# Substitutions in a nanobody against an Acetobacter ribbon-helix-helix protein

A helical glutamate, set between an arginine-rich stretch of surface and a patch of nonpolar side chains, was the landmark of this site on the ribbon-helix-helix domain-containing protein from Acetobacter. The binder was a 119-residue nanobody (VHH). Every structure and binding outcome described here was computed rather than measured.

Target sequence: MSSHLRKRSLILSGHDTSVALEPDFWDVLEEMADACQQPLPVLVARVDAERLPPRSLASALRVHALNWLRKQVNATTDDKAEPHSTKNI

Starting nanobody: EVQLVESGGGVVQPGGSLRLSCAASGFSIPLYDMSWVRQAPGKGPEWVSSIYSGGGRTLYADSVKGRFTISRDNSKNTLYLQMNSLRPEDTALYYCAKESIETQRLDYSSQGTLVTVSS

The two are predicted to dock like this:
């Protein structure tokens, strides 16, 4: 287990689940949850529910955080094409 | 089970206004990017507007910019589209859609709500 990973225990589908992510990813996920006015466990549960095997929950959470940050960076292009469909840009 | 139910469509004169609603169940709207898509008779789907998860940044097609406003009410778990200065070319069946977190594709109901703009 890498020492740069931070574990958190979460209740998913009635079971304790442990997820290890780098602290910076936890910080972004907390920012996302706060912006959505939802508890972090609720956000994690939705990512898990939509996750497609074989992708791990940790990987899905990192990608979700990354996609959200990219949308913040692209603020100056919000009036152009359809927002995040690769087939429409 | 995820469900989206649109309402608020109707017949209105050019220059009129309508407010569409999309009630969501089975998920919390602010966790997702949400969109309005419309389909005019005999045409393919056309993206109208989106609101991003979290911060609530909004985006509009050029054809509706300045006339339509997307919004959401988290306490009612409902997405809205305020349509002002309506034109005959806005006549269409309007759907709300949830973007999948995993695939980023739009999921929407098959029903929609009909808006007819005619004098």
């Amino acid at each position: 287990m890498s020492s740069h990973l931070r574990k958190r225990s979460l209740i998913l589908s009635g079971h304790d689940t442990s997820v290890a992510l780098e602290p910076d990813f936890w910080d972004v996920l907390e920012e996302m949850a706060d912006a959505c006015q939802q508890p972090l466990p609720v956000l994690v549960a939705r990512v898990d529910a939509e996750r497609l095997p074989p992708r791990s929950l940790a990987s899905a959470l990192r990608v979700h955080a990354l996609n959200w940050l990219r949308k913040q960076v692209n603020a100056t292009t919000d009036d152009k094409a359809e927002p995040h469909s690769t087939k429409n840009i | 089970e995820v469900q989206l139910v649109e309402s608020g469509g109707g017949v209105v004169q050019p220059g009129g206004s309508l407010r569409l609603s999309c009630a969501a169940s089975g998920f919390s709207i602010p966790l997702y990017d949400m969109s309005w898509v419309r389909q005019a008779p005999g045409k393919g789907p056309e993206w109208v507007s989106s609101i991003y998860s979290g911060g609530g940044r909004t985006l509009y097609a050029d054809s509706v910019k300045g006339r339509f406003t997307i919004s959401r009410d988290n306490s009612k778990n409902t997405l809205y589209l305020q349509m002002n200065s309506l034109r005959p070319e806005d006549t269409a069946l309007y759907y709300c859609a949830k973007e999948s977190i995993e695939t980023q594709r739009l999921d929407y109901s098959s029903q929609g709500t009909l808006v007819t703009v005619s004098s």

Residues are numbered sequentially along each chain, not by an antibody scheme. That glutamate, target E50, met binder Y32, K98 and I101 in the starting model. Each trial made a substitution in the parent, meaning the best design up to that point.

## 1. I101N

I101N altered the binder's CDR3 loop, where isoleucine lay against target V47, E50 and H64 and hydrogen-bonded to E50 through its backbone. With it applied, predicted binding was greatly reduced, and the parent was kept. The variant could not be placed reliably on the target. Asparagine's polar amide was probably a poor replacement for a hydrocarbon side chain covering V47.

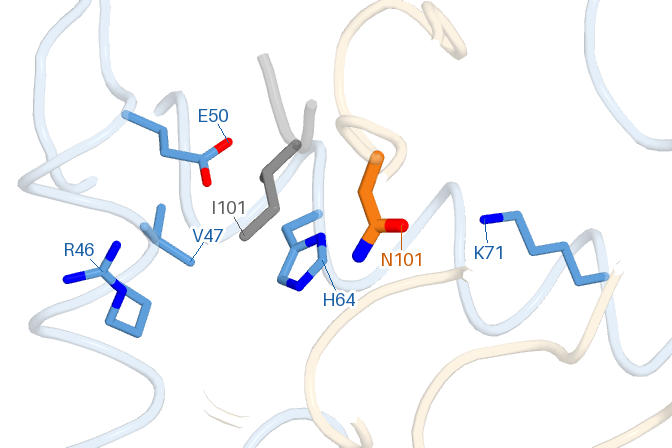
I101N laid onto the parent's pose, with the old side chain in gray, the new one in orange, and target R46, V47, E50, H64 and K71 in blue. Throughout, dashed lines are the polar contacts of just the one model drawn; the discussion ignores those that don't recur across predictions.

## 2. D33I

D33I replaced a CDR1 aspartate that rested against target K71 and formed a salt bridge with it. The variant ranked far below the parent as a predicted binder, so D33 stayed. No dependable binding geometry emerged. Isoleucine cannot pair with a lysine's positive charge, which suggested that the salt bridge mattered more than simple contact.

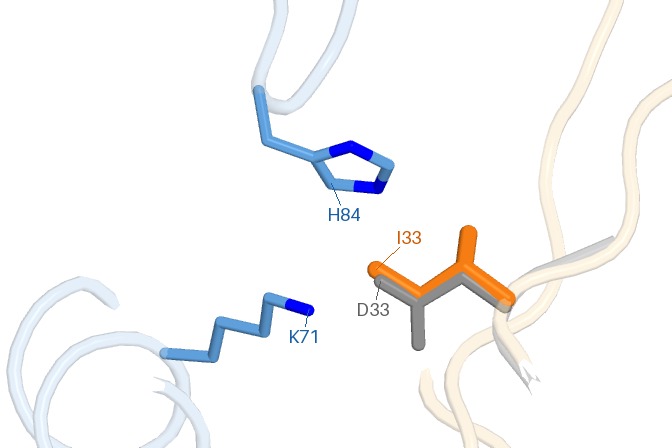
D33I laid onto the parent's pose, beside target K71 and H84.

## 3. E102R

E102R reversed the charge of a CDR3 glutamate that lay along target loop residues R51, L52 and R55, forming a salt bridge with R55. After the change, the binder showed a loss in computed affinity, and the parent stood. The modelled placement was uncertain. A likely cause was that arginine turned attraction into repulsion beside the target's own arginines.

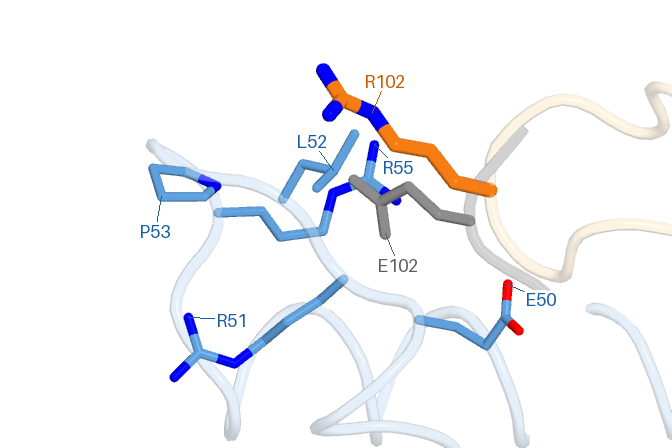
E102R with target E50, R51, L52, P53 and R55.

## 4. R57V

R57V shortened a CDR2 arginine that hydrogen-bonded to the backbone of target N74 and A75, lay against A75 and D78, and formed a salt bridge with D78. For this variant, binding was expected to be stronger than the parent's, and V57 was carried forward.

Valine kept only the contact with A75, but the nanobody shifted on the target. Binder P45 met target I89, binder W47 met target H84, and binder N74 hydrogen-bonded to target Q37. The compact side chain may have allowed a better overall fit, worth more than the arginine's polar bonds.

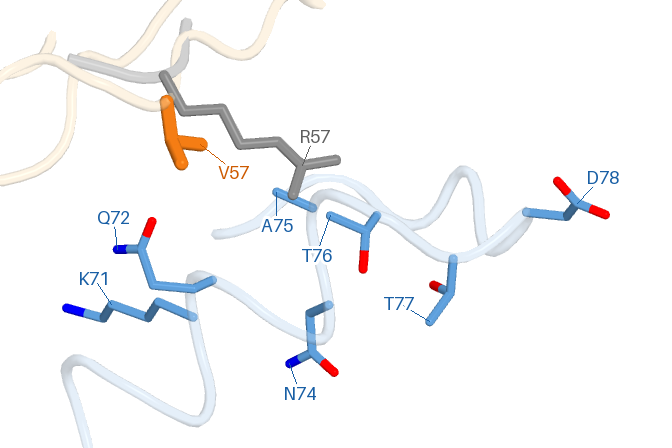
R57V beside the target stretch from K71 to D78, including N74 and A75.

## 5. Q104P

Q104P changed a CDR3 glutamine that only grazed target N67. Predicted binding worsened sharply, and Q104 was retained. The model settled on no trustworthy arrangement. With so little direct contact to lose, the cause may have lain in the backbone: proline restricts its angles and removes an amide hydrogen, potentially distorting the loop that carried binder I101 and E102.

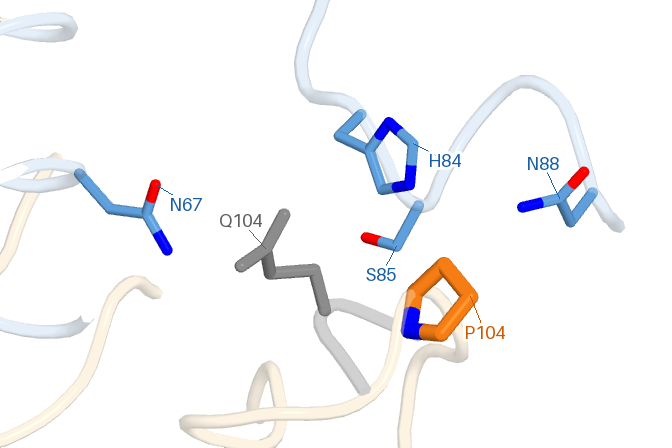
Q104P with target N67, H84, S85 and N88.

## 6. S28P

S28P replaced a serine near the start of CDR1 that hydrogen-bonded to target Q38. With it applied, binding was predicted to be enhanced, and the variant became the parent.

Proline rested against target R46, as binder Y32 and I101 now did too, and binder L31 reached target V42. The bond from binder N74 to target Q37 disappeared. Here the rigid ring may have held CDR1 in a shape that suited the target helix.

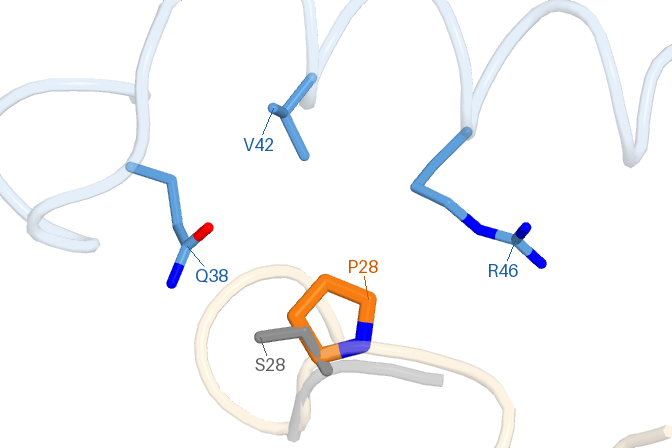
S28P with target Q38, V42 and R46.

## 7. S53I

S53I enlarged a CDR2 serine that made only glancing contact with target C36 and W68. The variant ranked above the parent in predicted binding, and I53 joined V57 and P28.

Isoleucine settled against target M32 and W68, and its backbone hydrogen-bonded to W68. Binder W47 gained contact with target T86, and binder E99 a hydrogen bond to target S85, although binder L31 and D33 eased away from target R46 and K71, respectively. Filling a hydrophobic space beside the tryptophan probably supplied the benefit.

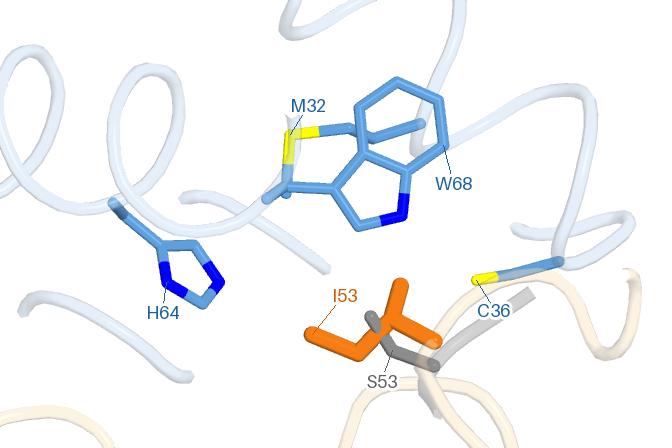
S53I with target M32, C36, H64 and W68.

## 8. I101V

I101V trimmed a carbon from the CDR3 isoleucine, which by then touched target R46 as well as V47, E50 and H64. Afterward the binder showed lower modelled affinity than the parent, and I101 stayed.

Valine preserved the backbone bond to E50 and most of the packing, but fell short of R46. Binder L106 also lost target T86 and I89. Nonpolar character alone seemed insufficient without isoleucine's reach.

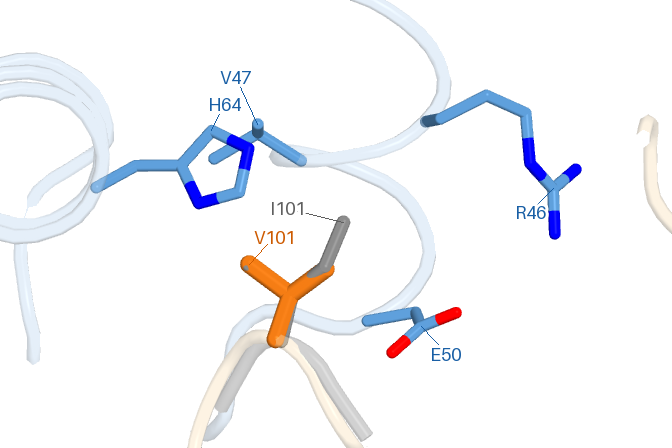
I101V with target R46, V47, E50 and H64.

## 9. I101R

I101R put a long, charged side chain in place of the same isoleucine, against target R46, V47, E50 and H64. For this variant, binding was expected to be far weaker than the parent's, and it was set aside.

Arginine touched V47, hydrogen-bonded to H64 and formed a salt bridge with E50. However, binder K98 lost its own bridge to E50, and binder E99 its bond to target S85. The new charge apparently displaced an existing partner at a position better suited to a hydrocarbon.

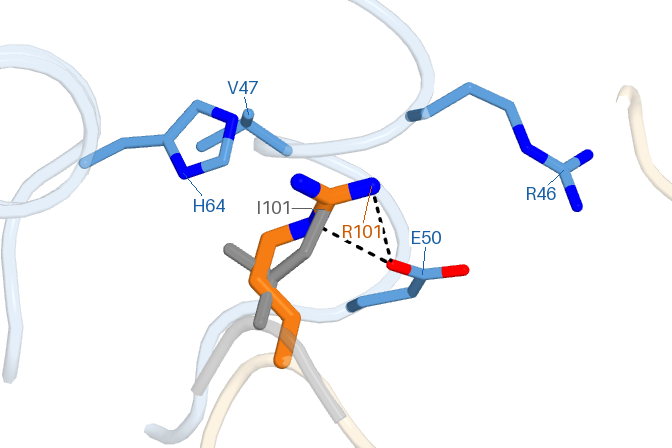
I101R with target R46, V47, E50 and H64.

## 10. Y32F

Y32F removed the hydroxyl from a CDR1 tyrosine that both leaned on and hydrogen-bonded to target R46 and E50. Computed binding worsened, so tyrosine remained.

The phenylalanine ring still touched both residues but could not make those hydrogen bonds. Binder I101 also lost its backbone bond to E50, and binder L31 contacted R46 in place of P28. The hydroxyl probably helped align this whole cluster.

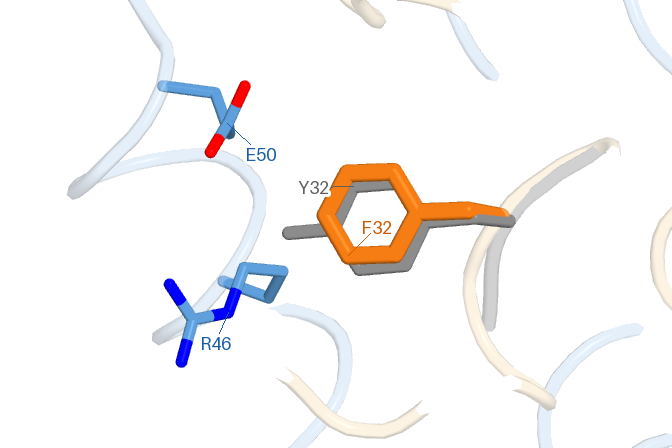
Y32F with target R46 and E50.

## 11. I53Y

I53Y introduced an aromatic ring where the CDR2 isoleucine met target M32 and W68 and made a backbone bond to W68. With it applied, modelled binding was greatly reduced, and I53 was kept.

Tyrosine touched target M32, C36, L43 and W68 and hydrogen-bonded to the M32 backbone. Yet the bond to W68 vanished, as did the contacts of binder L31 with target V42 and binder E99 with target S85. The ring may have been too bulky to fit without disturbing the surrounding interface.

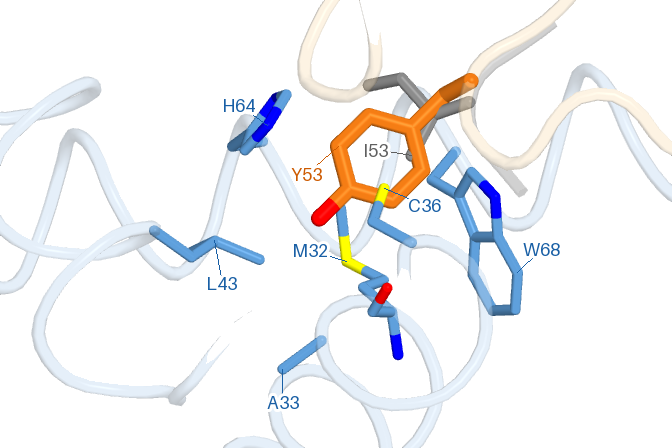
I53Y with target M32, A33, C36, L43, H64 and W68.

## 12. G54I

G54I added a branched side chain to a CDR2 glycine that lay just within reach of target A35 and C36. The variant was predicted to rank far below the parent and was dropped.

The new isoleucine contacted target W68 and Q72, while neighbouring binder I53 lost its backbone bond to W68. Binder W47 also parted from target T86. Glycine's small size or backbone freedom probably let the loop approach the tryptophan closely.

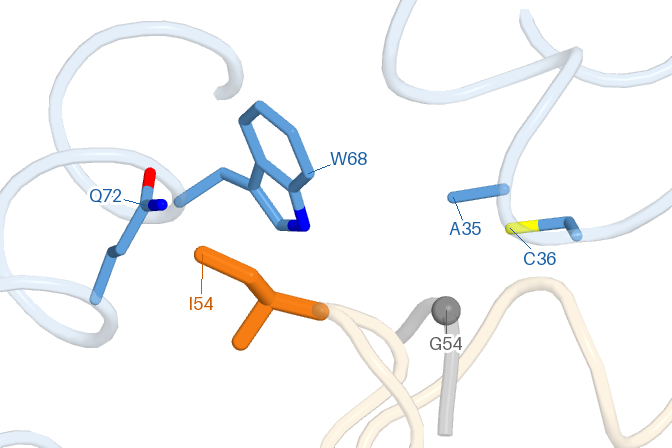
G54I with target A35, C36, W68 and Q72.

## 13. S35H

S35H enlarged a serine on the strand just after CDR1, where it brushed target T86. After this substitution, the binder showed a gain in predicted affinity, and H35 entered the parent.

Histidine fitted against target P83 and T86, and binder Q104 gained a hydrogen bond to target N67. There were apparent costs: binder L106 lost target S85 and I89, and binder D107 came near the similarly charged target E50. The ring likely filled a gap that serine could not span, outweighing those costs.

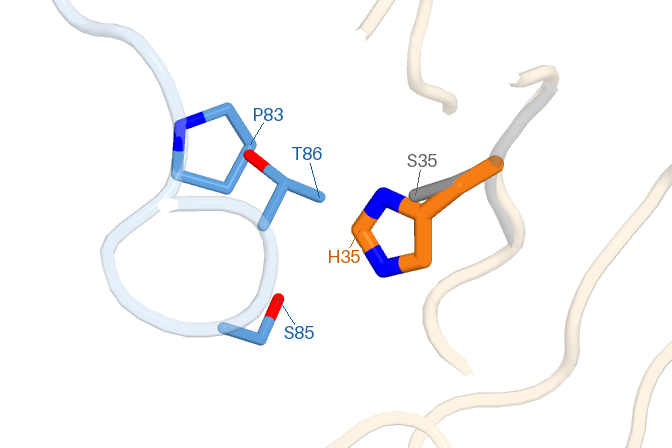
S35H with target P83, S85 and T86.

## 14. S50I

S50I changed a serine at the base of CDR2 that had marginal contact with target P83. For this variant, binding was expected to be weaker than the parent's, so S50 stayed.

Isoleucine reached P83, but binder H35, Y52 and L59 all lost their hold on it. The added bulk seemed to crowd a proline that was already well surrounded.

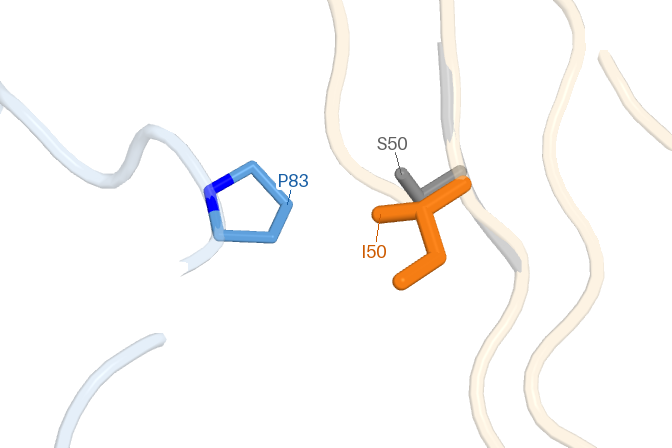
S50I with target P83.

## 15. G54L

G54L placed leucine at the CDR2 glycine that skimmed target A35 and C36. Predicted binding worsened greatly, and glycine was retained.

Like isoleucine, leucine met target W68 and Q72 while binder I53 lost its backbone bond to W68. Binder V57 also left target A75. Since leucine branches farther from the backbone, the shared problem was probably bulk or the loss of glycine's flexibility, rather than branching pattern.

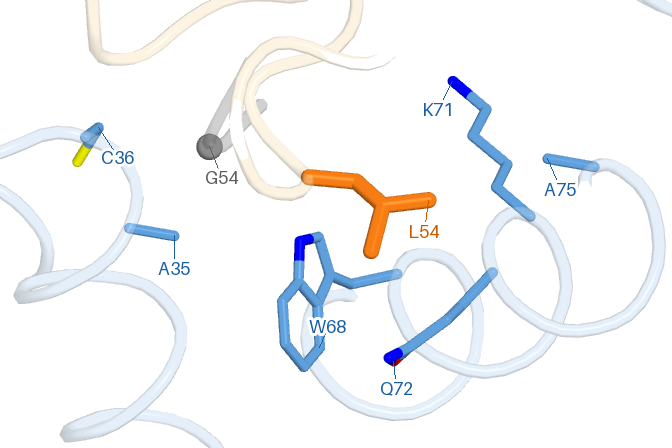
G54L with target A35, C36, W68, K71, Q72 and A75.

## 16. E99S

E99S shortened a CDR3 glutamate that formed a salt bridge with target K71 and both touched and hydrogen-bonded to target S85. With it applied, computed binding was much reduced, and the parent was unchanged.

Serine made no consistent target contact. Binder H35 lost target T86, and binder E102 and Q104 lost their hydrogen bonds to the target's L52 backbone and N67, respectively. Glutamate's length and charge appeared to anchor CDR3.

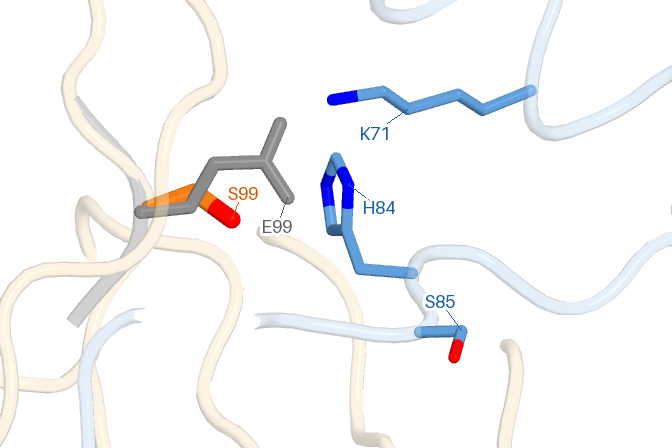
E99S with target K71, H84 and S85.

## 17. L59H

L59H replaced a leucine on the strand after CDR2 that sat against target P83. The variant ranked far below the parent in predicted binding, and L59 stayed.

Histidine left P83 and made only faint contact with target A75, D78 and A81. A polar ring probably covered the proline less well, although these contacts did not fully explain so large a drop.

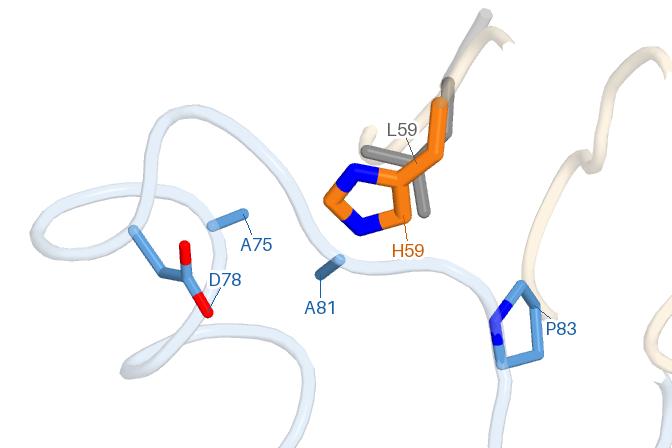
L59H with target A75, D78, A81 and P83.

## The best design and what the target favored

The best design carried S28P+S35H+S53I+R57V. It ranked far above the starting nanobody in predicted binding, and its interface was modelled with confidence.

Final nanobody: EVQLVESGGGVVQPGGSLRLSCAASGFPIPLYDMHWVRQAPGKGPEWVSSIYIGGGVTLYADSVKGRFTISRDNSKNTLYLQMNSLRPEDTALYYCAKESIETQRLDYSSQGTLVTVSS

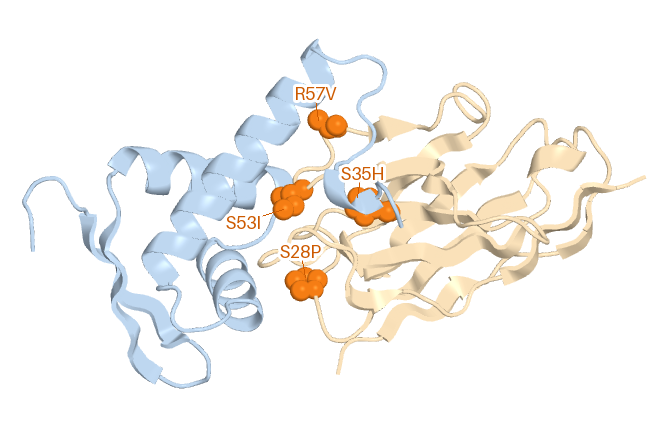
The whole final complex, with the target in pale blue, the binder in pale orange, and the side chains of S28P+S35H+S53I+R57V as orange spheres.

Around target R46, V47 and E50, the predictions favored a binder with proline at 28, a hydroxyl-bearing tyrosine at 32 and isoleucine at 101. They favored acidic side chains opposite the target's basic ones, with binder D33 and E99 facing target K71 and binder E102 facing target R55. In CDR2 they preferred isoleucine at 53 against target W68, glycine at 54, and a compact valine at 57 against target A75. Target P83 was best enclosed by binder histidine at 35 and leucine at 59, with a small serine left at 50.

The predictions disfavored shorter, polar or charged replacements at binder 101, removal of the paired acidic groups, proline at 104, an aromatic ring at 53, and added bulk at 50 or 54. New contacts at the substituted position were a poor guide on their own, because several lower-ranked variants gained them while losing established interactions elsewhere.